# Fitting a nanobody to a bacterial dehydratase

How does a binder cover a surface where greasy side chains lie among charges and exposed backbone? Burying the first pays only if the others keep their water or find new partners. Here that problem is posed by the strands, helix and loops of 3-hydroxyacyl-ACP dehydratase from a Bacteroidales bacterium. Nothing here is measured: every structure and every effect on binding is a computed prediction.

Target: MLKDDFYSLVEGTCDTEGNYLCKLRLNASHEIYQAHFPGNPITPGACIVQIAKELSELMIDKSIIITEIKNLKFIHVIVPHEFPEVNFQLALTRKEEDEIFSAKVLVFAGEMVFAKCNFCYLTIRG

Starting nanobody: EVQLQASGGGLVQAGGSLRLSCAASRSIISKSNMGWYRQAPGKQRELVASILSNGLTMYPDSVKGRFAISRDNAENTVYLQMNSLKPEDTAVYYCNTPAGPAGPFWGQGTQVTVSS

The predicted pose of the binder on its target:
């Protein structure tokens, strides 16, 4: 789990259609940055996907299992010292087939787009 | 099954304030995301406030700065403070969880009417 360790959720907004905009603060001093790219820290792509998963879990109030990742694009690297705060825009929708849900994720700061990720997921039933 | 009961609605003049309450039949409010929703006649139900399990609050632009969601875990209650009310806020207001164990249960709601 990266939440409250690698990043913290600082602010969130929503619309009436179920879209969420989450502002995160990255922990530039985190050991992941020191271990992966010493002297030139960048946010690993796997961390971006994990953050998107964790934010989706928070918004739907359930644990999820990602079943498929679609249209994953890393457009620009996130250097935590240059972009200490980043936005994750989440559109969480239900697909028609069975109980499979989808998430459409855009990662950006200002006009800089860092990543786009679409994934399908199942919720863990309690 | 969790039952949620919204109350505190009424008639208020534009610019006025109301505070809505949402009581749960069991201790779910401290452990779950909670939301306030509204539905005007002939319109779809829309989210107007959300409070996450971690305490973070979220609002759509139409009510941001005017509405405030809060919770009282000791009273097992969620509140919606509505300020600077407009006639466009006239609706039946509901509280709910985003996706309960058996799907959302909406209950009866509470009517808010804002006169000019």

Residues are numbered sequentially along each chain, not by an antibody scheme. Substitutions are always in the binder, and each mutant is made from and compared with the best design so far. The starting nanobody has no reliably modelled position on the target.

## Mutant 1

Does S32R/L56F/P101I/A102D improve the fit to the target? Yes, predicted binding improves, and all four substitutions carry forward.

A definite pose appears. In CDR1, R32 forms a salt bridge with target D61. In CDR2, the F56 ring lies against the target strand from L9 to G12. In CDR3, I101 meets target F101, while D102 grazes target R94. Charge pairing and hydrophobic burial both plausibly help, but no single substitution can take the credit.

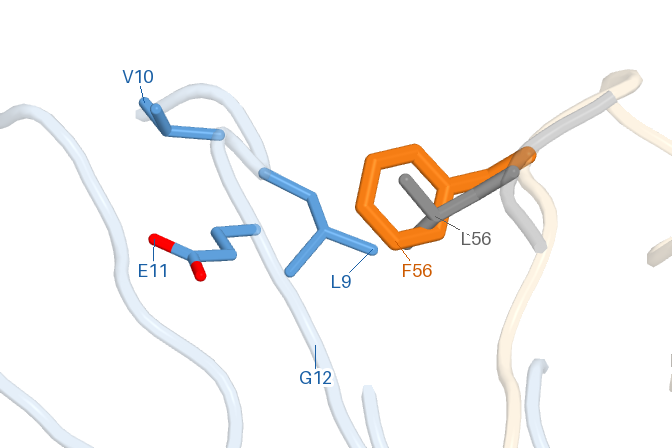
L56F beside target L9, V10, E11 and G12, with the old side chain gray, the new one orange and target residues blue. In every panel, a dashed line is a polar contact in that particular model; some don't hold up in repeat predictions, and the text doesn't count them.

## Mutant 2

Does M58I/Y59F make the binder less sticky? Yes, it is predicted to be less sticky.

The pose becomes uncertain. Binder M58 in CDR2 had reached target G12, T13, C14, Y20 and M59, whereas binder Y59 only brushed target T13 and C14. Branched isoleucine may be unable to follow methionine's flexible path, though losing the tyrosine hydroxyl could also matter.

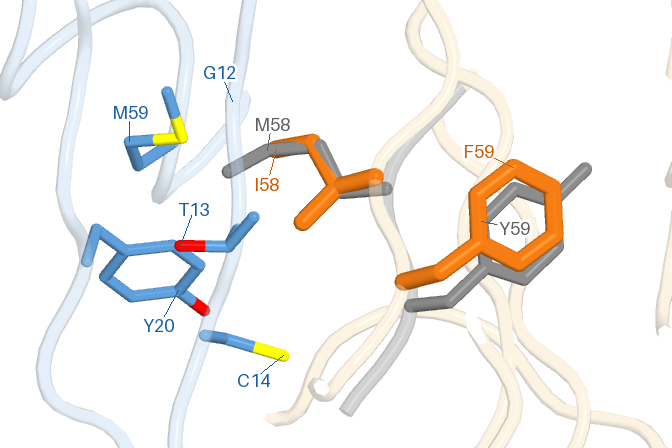
M58I/Y59F with target G12, T13, C14, Y20 and M59.

## Mutant 3

Keep, cut or indifferent on N33Q/F56V/A99W/G100Q? Cut; predicted binding worsens sharply.

No dependable pose remains. Binder N33 in CDR1 had hydrogen-bonded to the backbone of target L58 and M59, and glutamine may be too long for that. Valine removes the ring that covered target L9 to G12, while CDR3 gains bulk where it skimmed target K62 and R94. Any of these could be responsible.

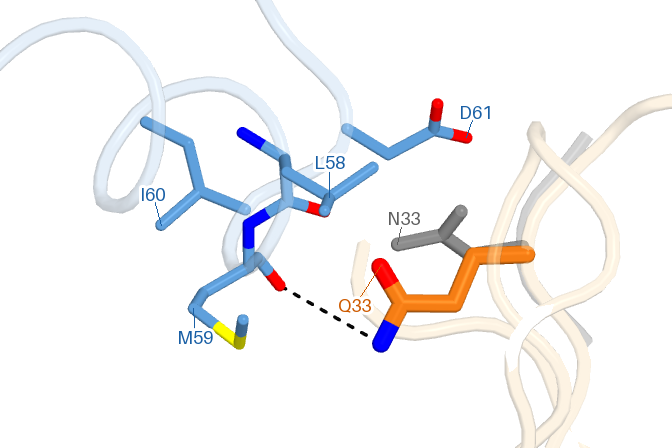
N33Q with target L58, M59, I60 and D61.

## Mutant 4

Is R32I/I101W a better match for this surface? No, modelled binding worsens.

Isoleucine at binder position 32 cannot keep the salt bridge to target D61. W101 rests on target R94, where I101 had met target F101. The binder's framework L47 gains contact with target C14, but this apparently fails to offset losing a charge pair and a hydrophobic contact together.

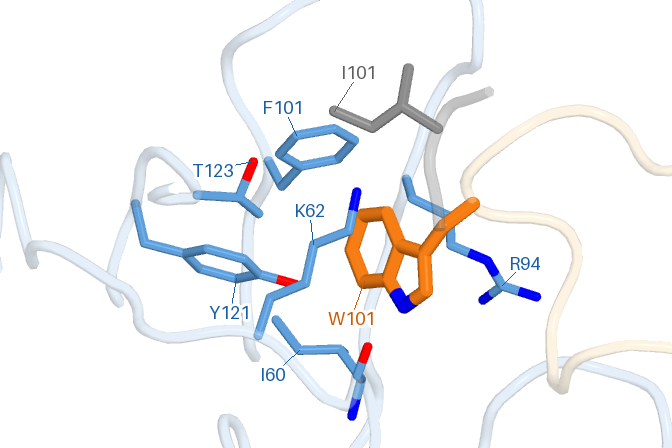
I101W with target I60, K62, R94, F101, Y121 and T123.

## Mutant 5

Does G103D loosen the binder's hold? No, the predicted hold is about the same, so G103 stays.

Neither residue at this CDR3 position makes a lasting contact with the target. The new charge presumably stays in water, gaining and costing little.

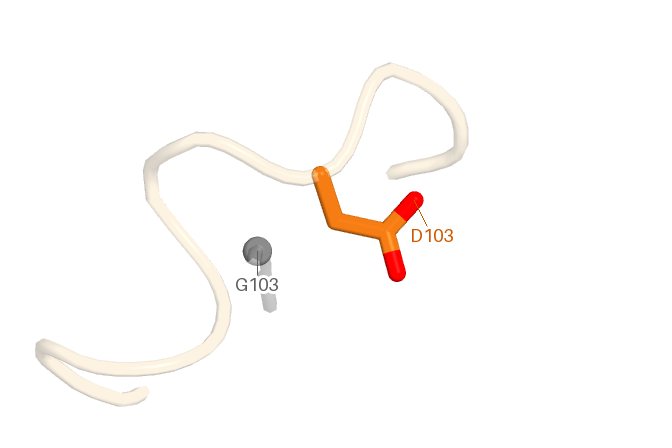
G103D, with no target residue near enough to draw.

## Mutant 6

What is the call on N33H/S53K/A99Y/I101L? Cut; binding is predicted to be much worse.

The model cannot place the binder with confidence. Histidine replaces the amide that bonded to the backbone of target L58 and M59. Lysine and tyrosine enlarge positions that lightly touched target L58, D61 and K62, and leucine reshapes the contact with target F101. Like mutant 3, this one alters binder N33 and enlarges position 99, making both suspects without isolating either.

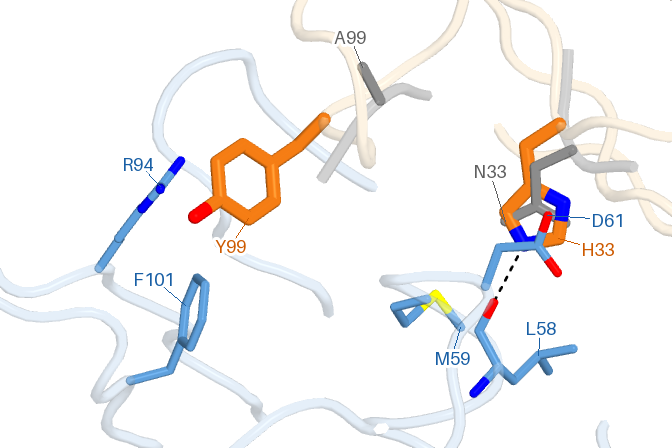
N33H/A99Y with target L58, M59, D61, R94 and F101.

## Mutant 7

Does T57P/A99S improve complementarity? Yes, computed binding improves, and both substitutions are kept.

P57 in CDR2 grazes target G12 just as threonine did, and S99 in CDR3 adds only a light touch on target I60. More happens in the framework: binder L47 settles against target C14 and T16 and makes a backbone hydrogen bond to T16. Meanwhile binder E46 leaves target T16, and binder F56 leaves target G12. Proline may stiffen CDR2 in a shape that suits this seating, although serine could contribute.

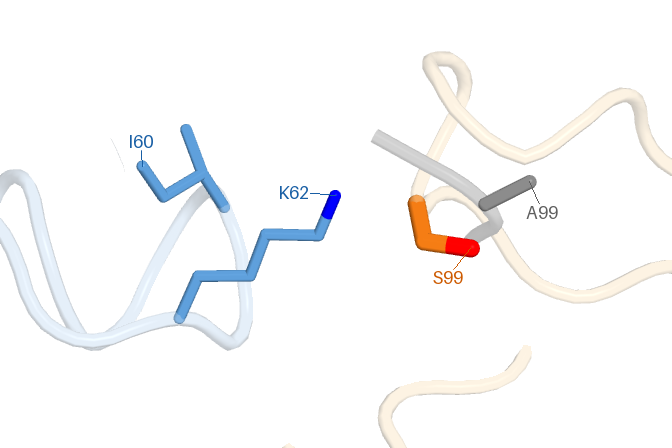
A99S with target I60 and K62.

## Mutant 8

Is the binder less sticky with N54I/G100P? Yes, less sticky in the prediction.

Both new residues gain contacts: I54 in CDR2 against target L58, and P100 in CDR3 against target K62 and R94. However, the binder's P60 and K64 lose contact with target C14 and T13, respectively. The local gains may come at the expense of fit elsewhere.

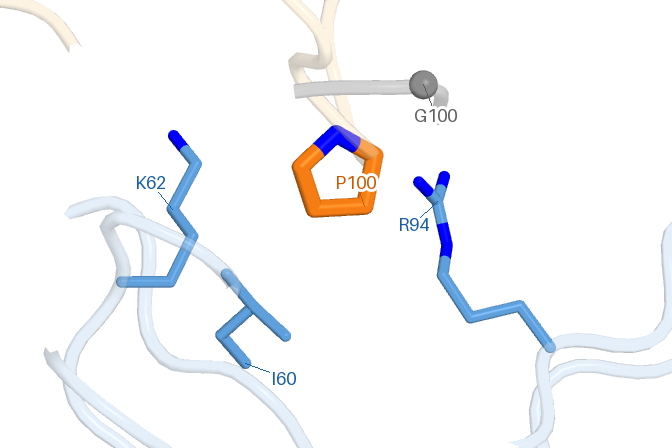
G100P with target I60, K62 and R94.

## Mutant 9

Should N54I/G100P/G103P/P104E be kept or cut? Keep; predicted binding improves, and all four join the best design so far.

I54 again meets target L58, but P100 now lies against hydrophobic target I60 and L92, with a backbone hydrogen bond to target R94. Binder I101 also reaches target I60, and binder D102 forms a salt bridge with target K62, though binder K64 again leaves target T13.

Only G103P/P104E separates this mutant from the previous one, yet P103 merely skims target R94 and E104 has no stable contact. That pair probably works by reshaping CDR3 so that its neighbors land better.

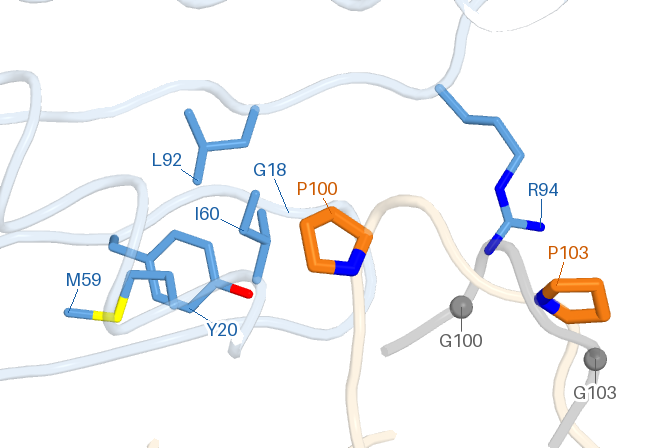
G100P/G103P, with the old binder laid onto the new pose, beside target G18, Y20, M59, I60, L92 and R94.

## Mutant 10

Does Y59W/D102S make a better interface? No, expected binding worsens.

W59 gains backbone-to-backbone hydrogen bonds with target G12 and C14, and binder Y37 reaches target T16. But binder L47 loses its hydrogen bond to that threonine, and S102 gives up the salt bridge to target K62. Either loss could outweigh the new bonds.

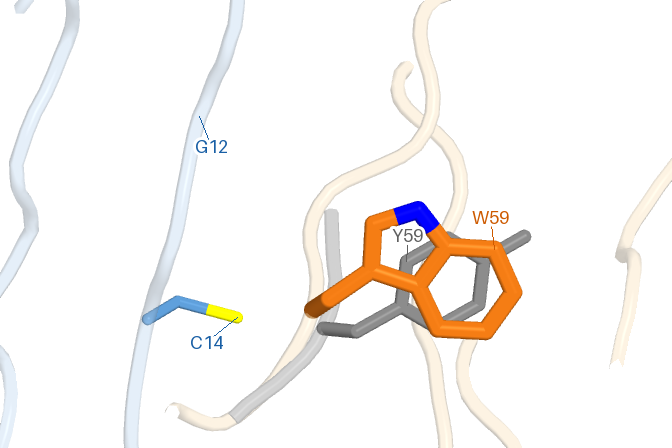
Y59W with target G12 and C14.

## Mutant 11

Does L52V/F56H/Y59H/I101H reduce stickiness? Yes, the predicted drop is large.

A trustworthy pose is lost. Valine shortens the CDR2 side chain that covered target L58 and M59. Polar histidines replace binder F56 against target L9 to E11, binder I101 against target I60 and F101, and the lightly engaged binder Y59. Weakening several hydrophobic contacts at once is a likely cause.

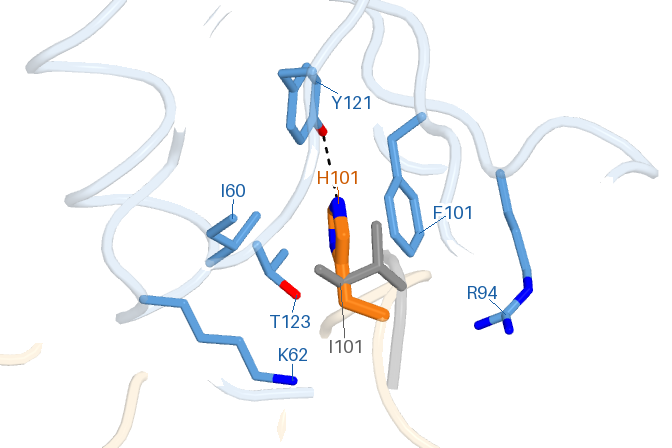
I101H with target I60, K62, R94, F101, Y121 and T123.

## Mutant 12

Keep, cut or indifferent on P98G? Keep; modelled binding improves, so G98 carries forward.

Proline had only brushed target M59, and glycine makes no steady contact. Yet CDR3 rearranges: P100 moves from target I60 and L92 to T16, while binder I101 gains target L92 and T93. Glycine's backbone freedom probably lets the loop seat that isoleucine more fully. The gain comes even though binder R32 loses its salt bridge to target D61.

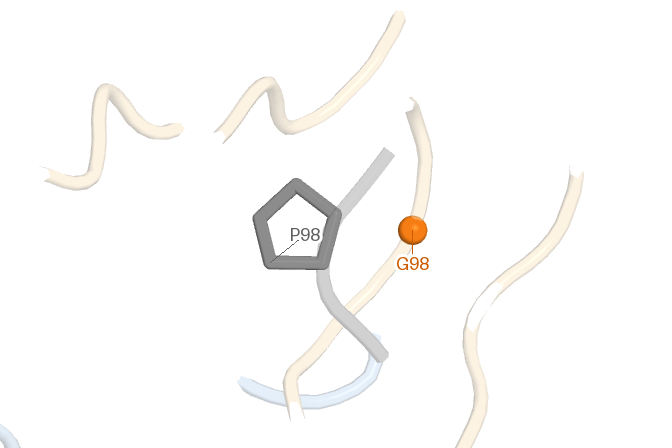
P98G, with the old binder laid onto the new pose and no target residue near enough to draw.

## Mutant 13

Does L52M improve complementarity? No, predicted binding is far worse.

Both side chains lie against target L58 and M59, so the contacts do not explain the result. Perhaps this CDR2 position needs leucine's particular branched shape, and hydrophobicity alone is insufficient.

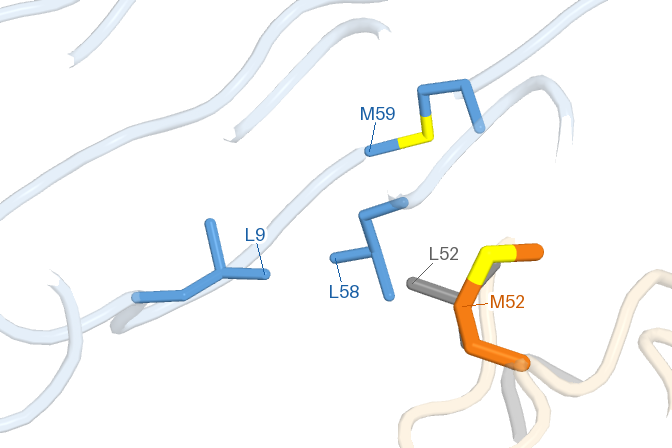
L52M with target L9, L58 and M59.

## Mutant 14

Does I54T/D102F leave the binder less sticky? No, it is predicted to be about equally sticky, and neither substitution is adopted.

T54 only grazes target K3 and L58. D102, which by now forms salt bridges with both target K62 and R94, gives way to a ring against target I60, K62, F101 and T123. Binder I101 loses target F101, while binder R32 regains target D61 and binder P60 regains target C14. Gains and losses may simply cancel.

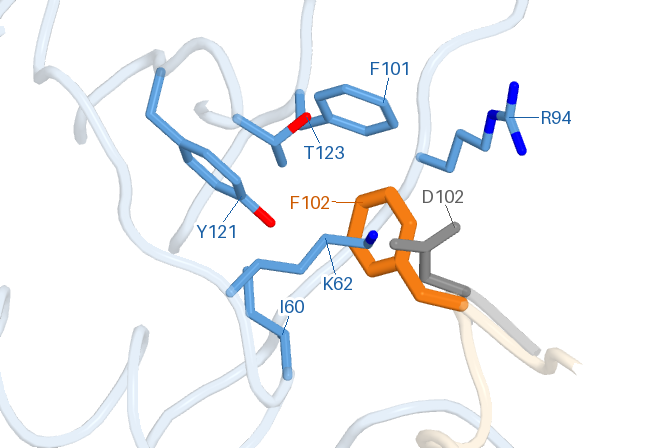
D102F with target I60, K62, R94, F101, Y121 and T123.

## Mutant 15

What is the call on D102S alone? Indifferent; computed binding is essentially flat, and D102 stays.

Serine trades the salt bridges to target K62 and R94 for a hydrogen bond to K62, and binder P60 picks up target C14. The bridges seem to add little, perhaps because pairing charges barely repays stripping their water. This points toward Y59W as the trouble in mutant 10, although the background has since changed.

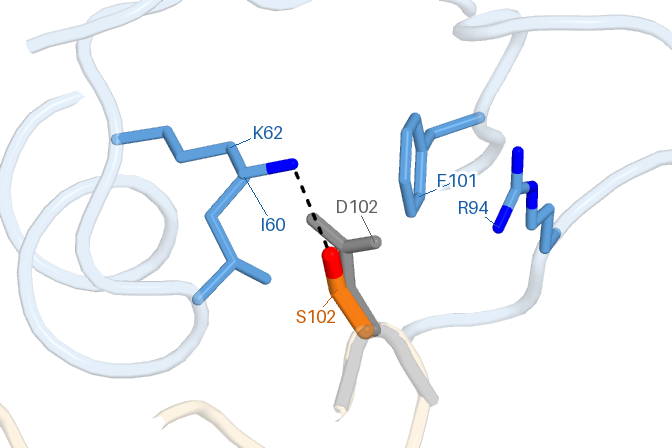
D102S with target I60, K62, R94 and F101.

## Mutant 16

Does P57E/P100D suit the target better? No, expected binding falls steeply.

E57 still skims target G12, but D100 abandons proline's contact with target T16 and only brushes target G18 and Y20. Binder L47 loses its hydrogen bond to target T16, and binder I101 leaves target T93, although R32 pairs with target D61 again. Exchanging two rigid residues for acids without charged partners may unsettle both loops.

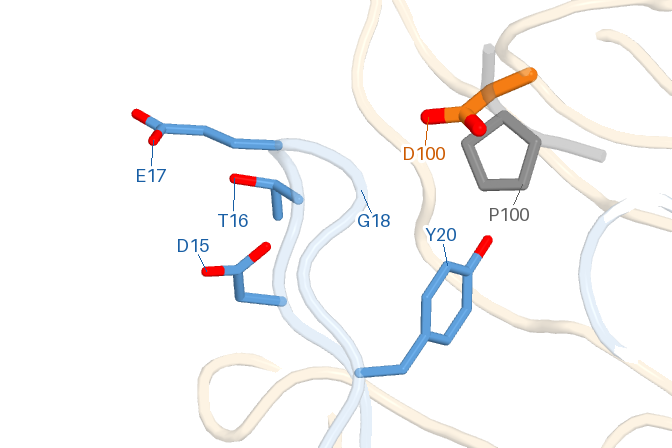
P100D with target D15, T16, E17, G18 and Y20.

## Mutant 17

Is the S99R binder less sticky? Yes, the model predicts a weaker hold.

Serine lightly touched target Y20, M59 and I60. Arginine presses on I60 and hydrogen-bonds to the backbone of target L92, and binder R32 recovers its salt bridge. But binder I101 loses target L92 and T93, and D102 loses its bridge to target K62. The long side chain appears to displace its CDR3 neighbors.

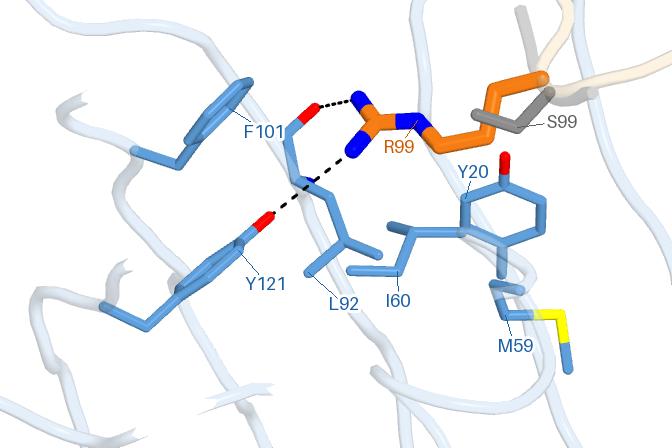
S99R with target Y20, M59, I60, L92, F101 and Y121.

## Mutant 18

Keep, cut or indifferent on P57H? Cut; predicted binding worsens greatly.

Histidine grazes target G12 as proline did. Yet binder L47 loses its contact with target C14 and D15 and its hydrogen bond to T16. Binder R32, E46 and P60 gain target D61, T16 and D15, respectively, without making up for it. That hydrogen bond arrived with P57 and disappears in both mutants that replace it, suggesting that proline helps position the framework.

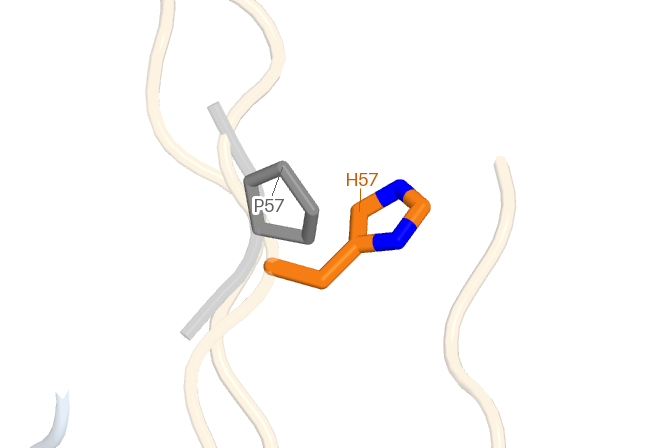
P57H, with no target residue near enough to draw.

## What this target asks of a binder

The best design overall is mutant 12, which accumulates the substitutions of mutants 1, 7, 9 and 12. It is predicted to bind far better than the start, with a confidently modelled interface.

Final nanobody: EVQLQASGGGLVQAGGSLRLSCAASRSIISKRNMGWYRQAPGKQRELVASILSIGFPMYPDSVKGRFAISRDNAENTVYLQMNSLKPEDTAVYYCNTGSPIDPEFWGQGTQVTVSS

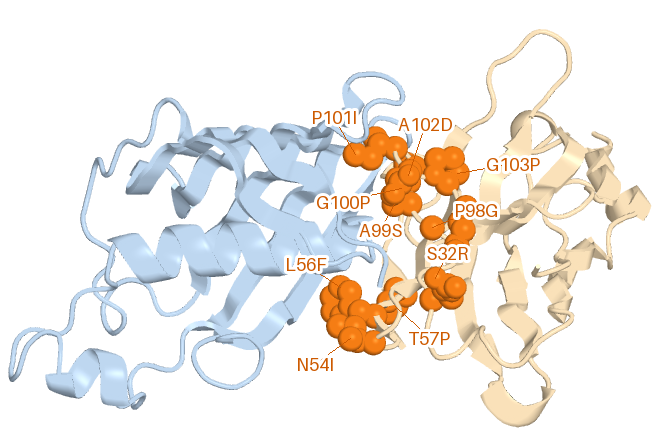
The final complex, with the target pale blue, the binder pale orange and side chains that differ from the start as orange spheres.

The predictions favor well-shaped hydrophobic side chains on three patches. Binder L52 and I54 cover the helix at target L58, with L52 also reaching target M59. Binder F56 and M58 lie along the strand spanning target L9 to C14. Binder I101 sits among target I60, L92, T93 and F101. Of these, only leucine 52 is tested alone, and even methionine is a poor replacement.

The modelled interface also uses backbone hydrogen bonds: from binder N33's short amide to target L58 and M59, from binder L47 to target T16, and from binder Y59 to target C14. For loop shape, the predictions favor proline at binder position 57, glycine at 98, a small residue at 99, and P100 in the company of P103 and E104.

Salt bridges appear secondary. Serine serves about as well as aspartate at binder position 102, and no mutant that restores R32's bridge improves predicted binding. The changes to avoid are bulk at binder position 99, several polar replacements at the hydrophobic patches, and any new contact that pulls binder L47 or I101 out of place.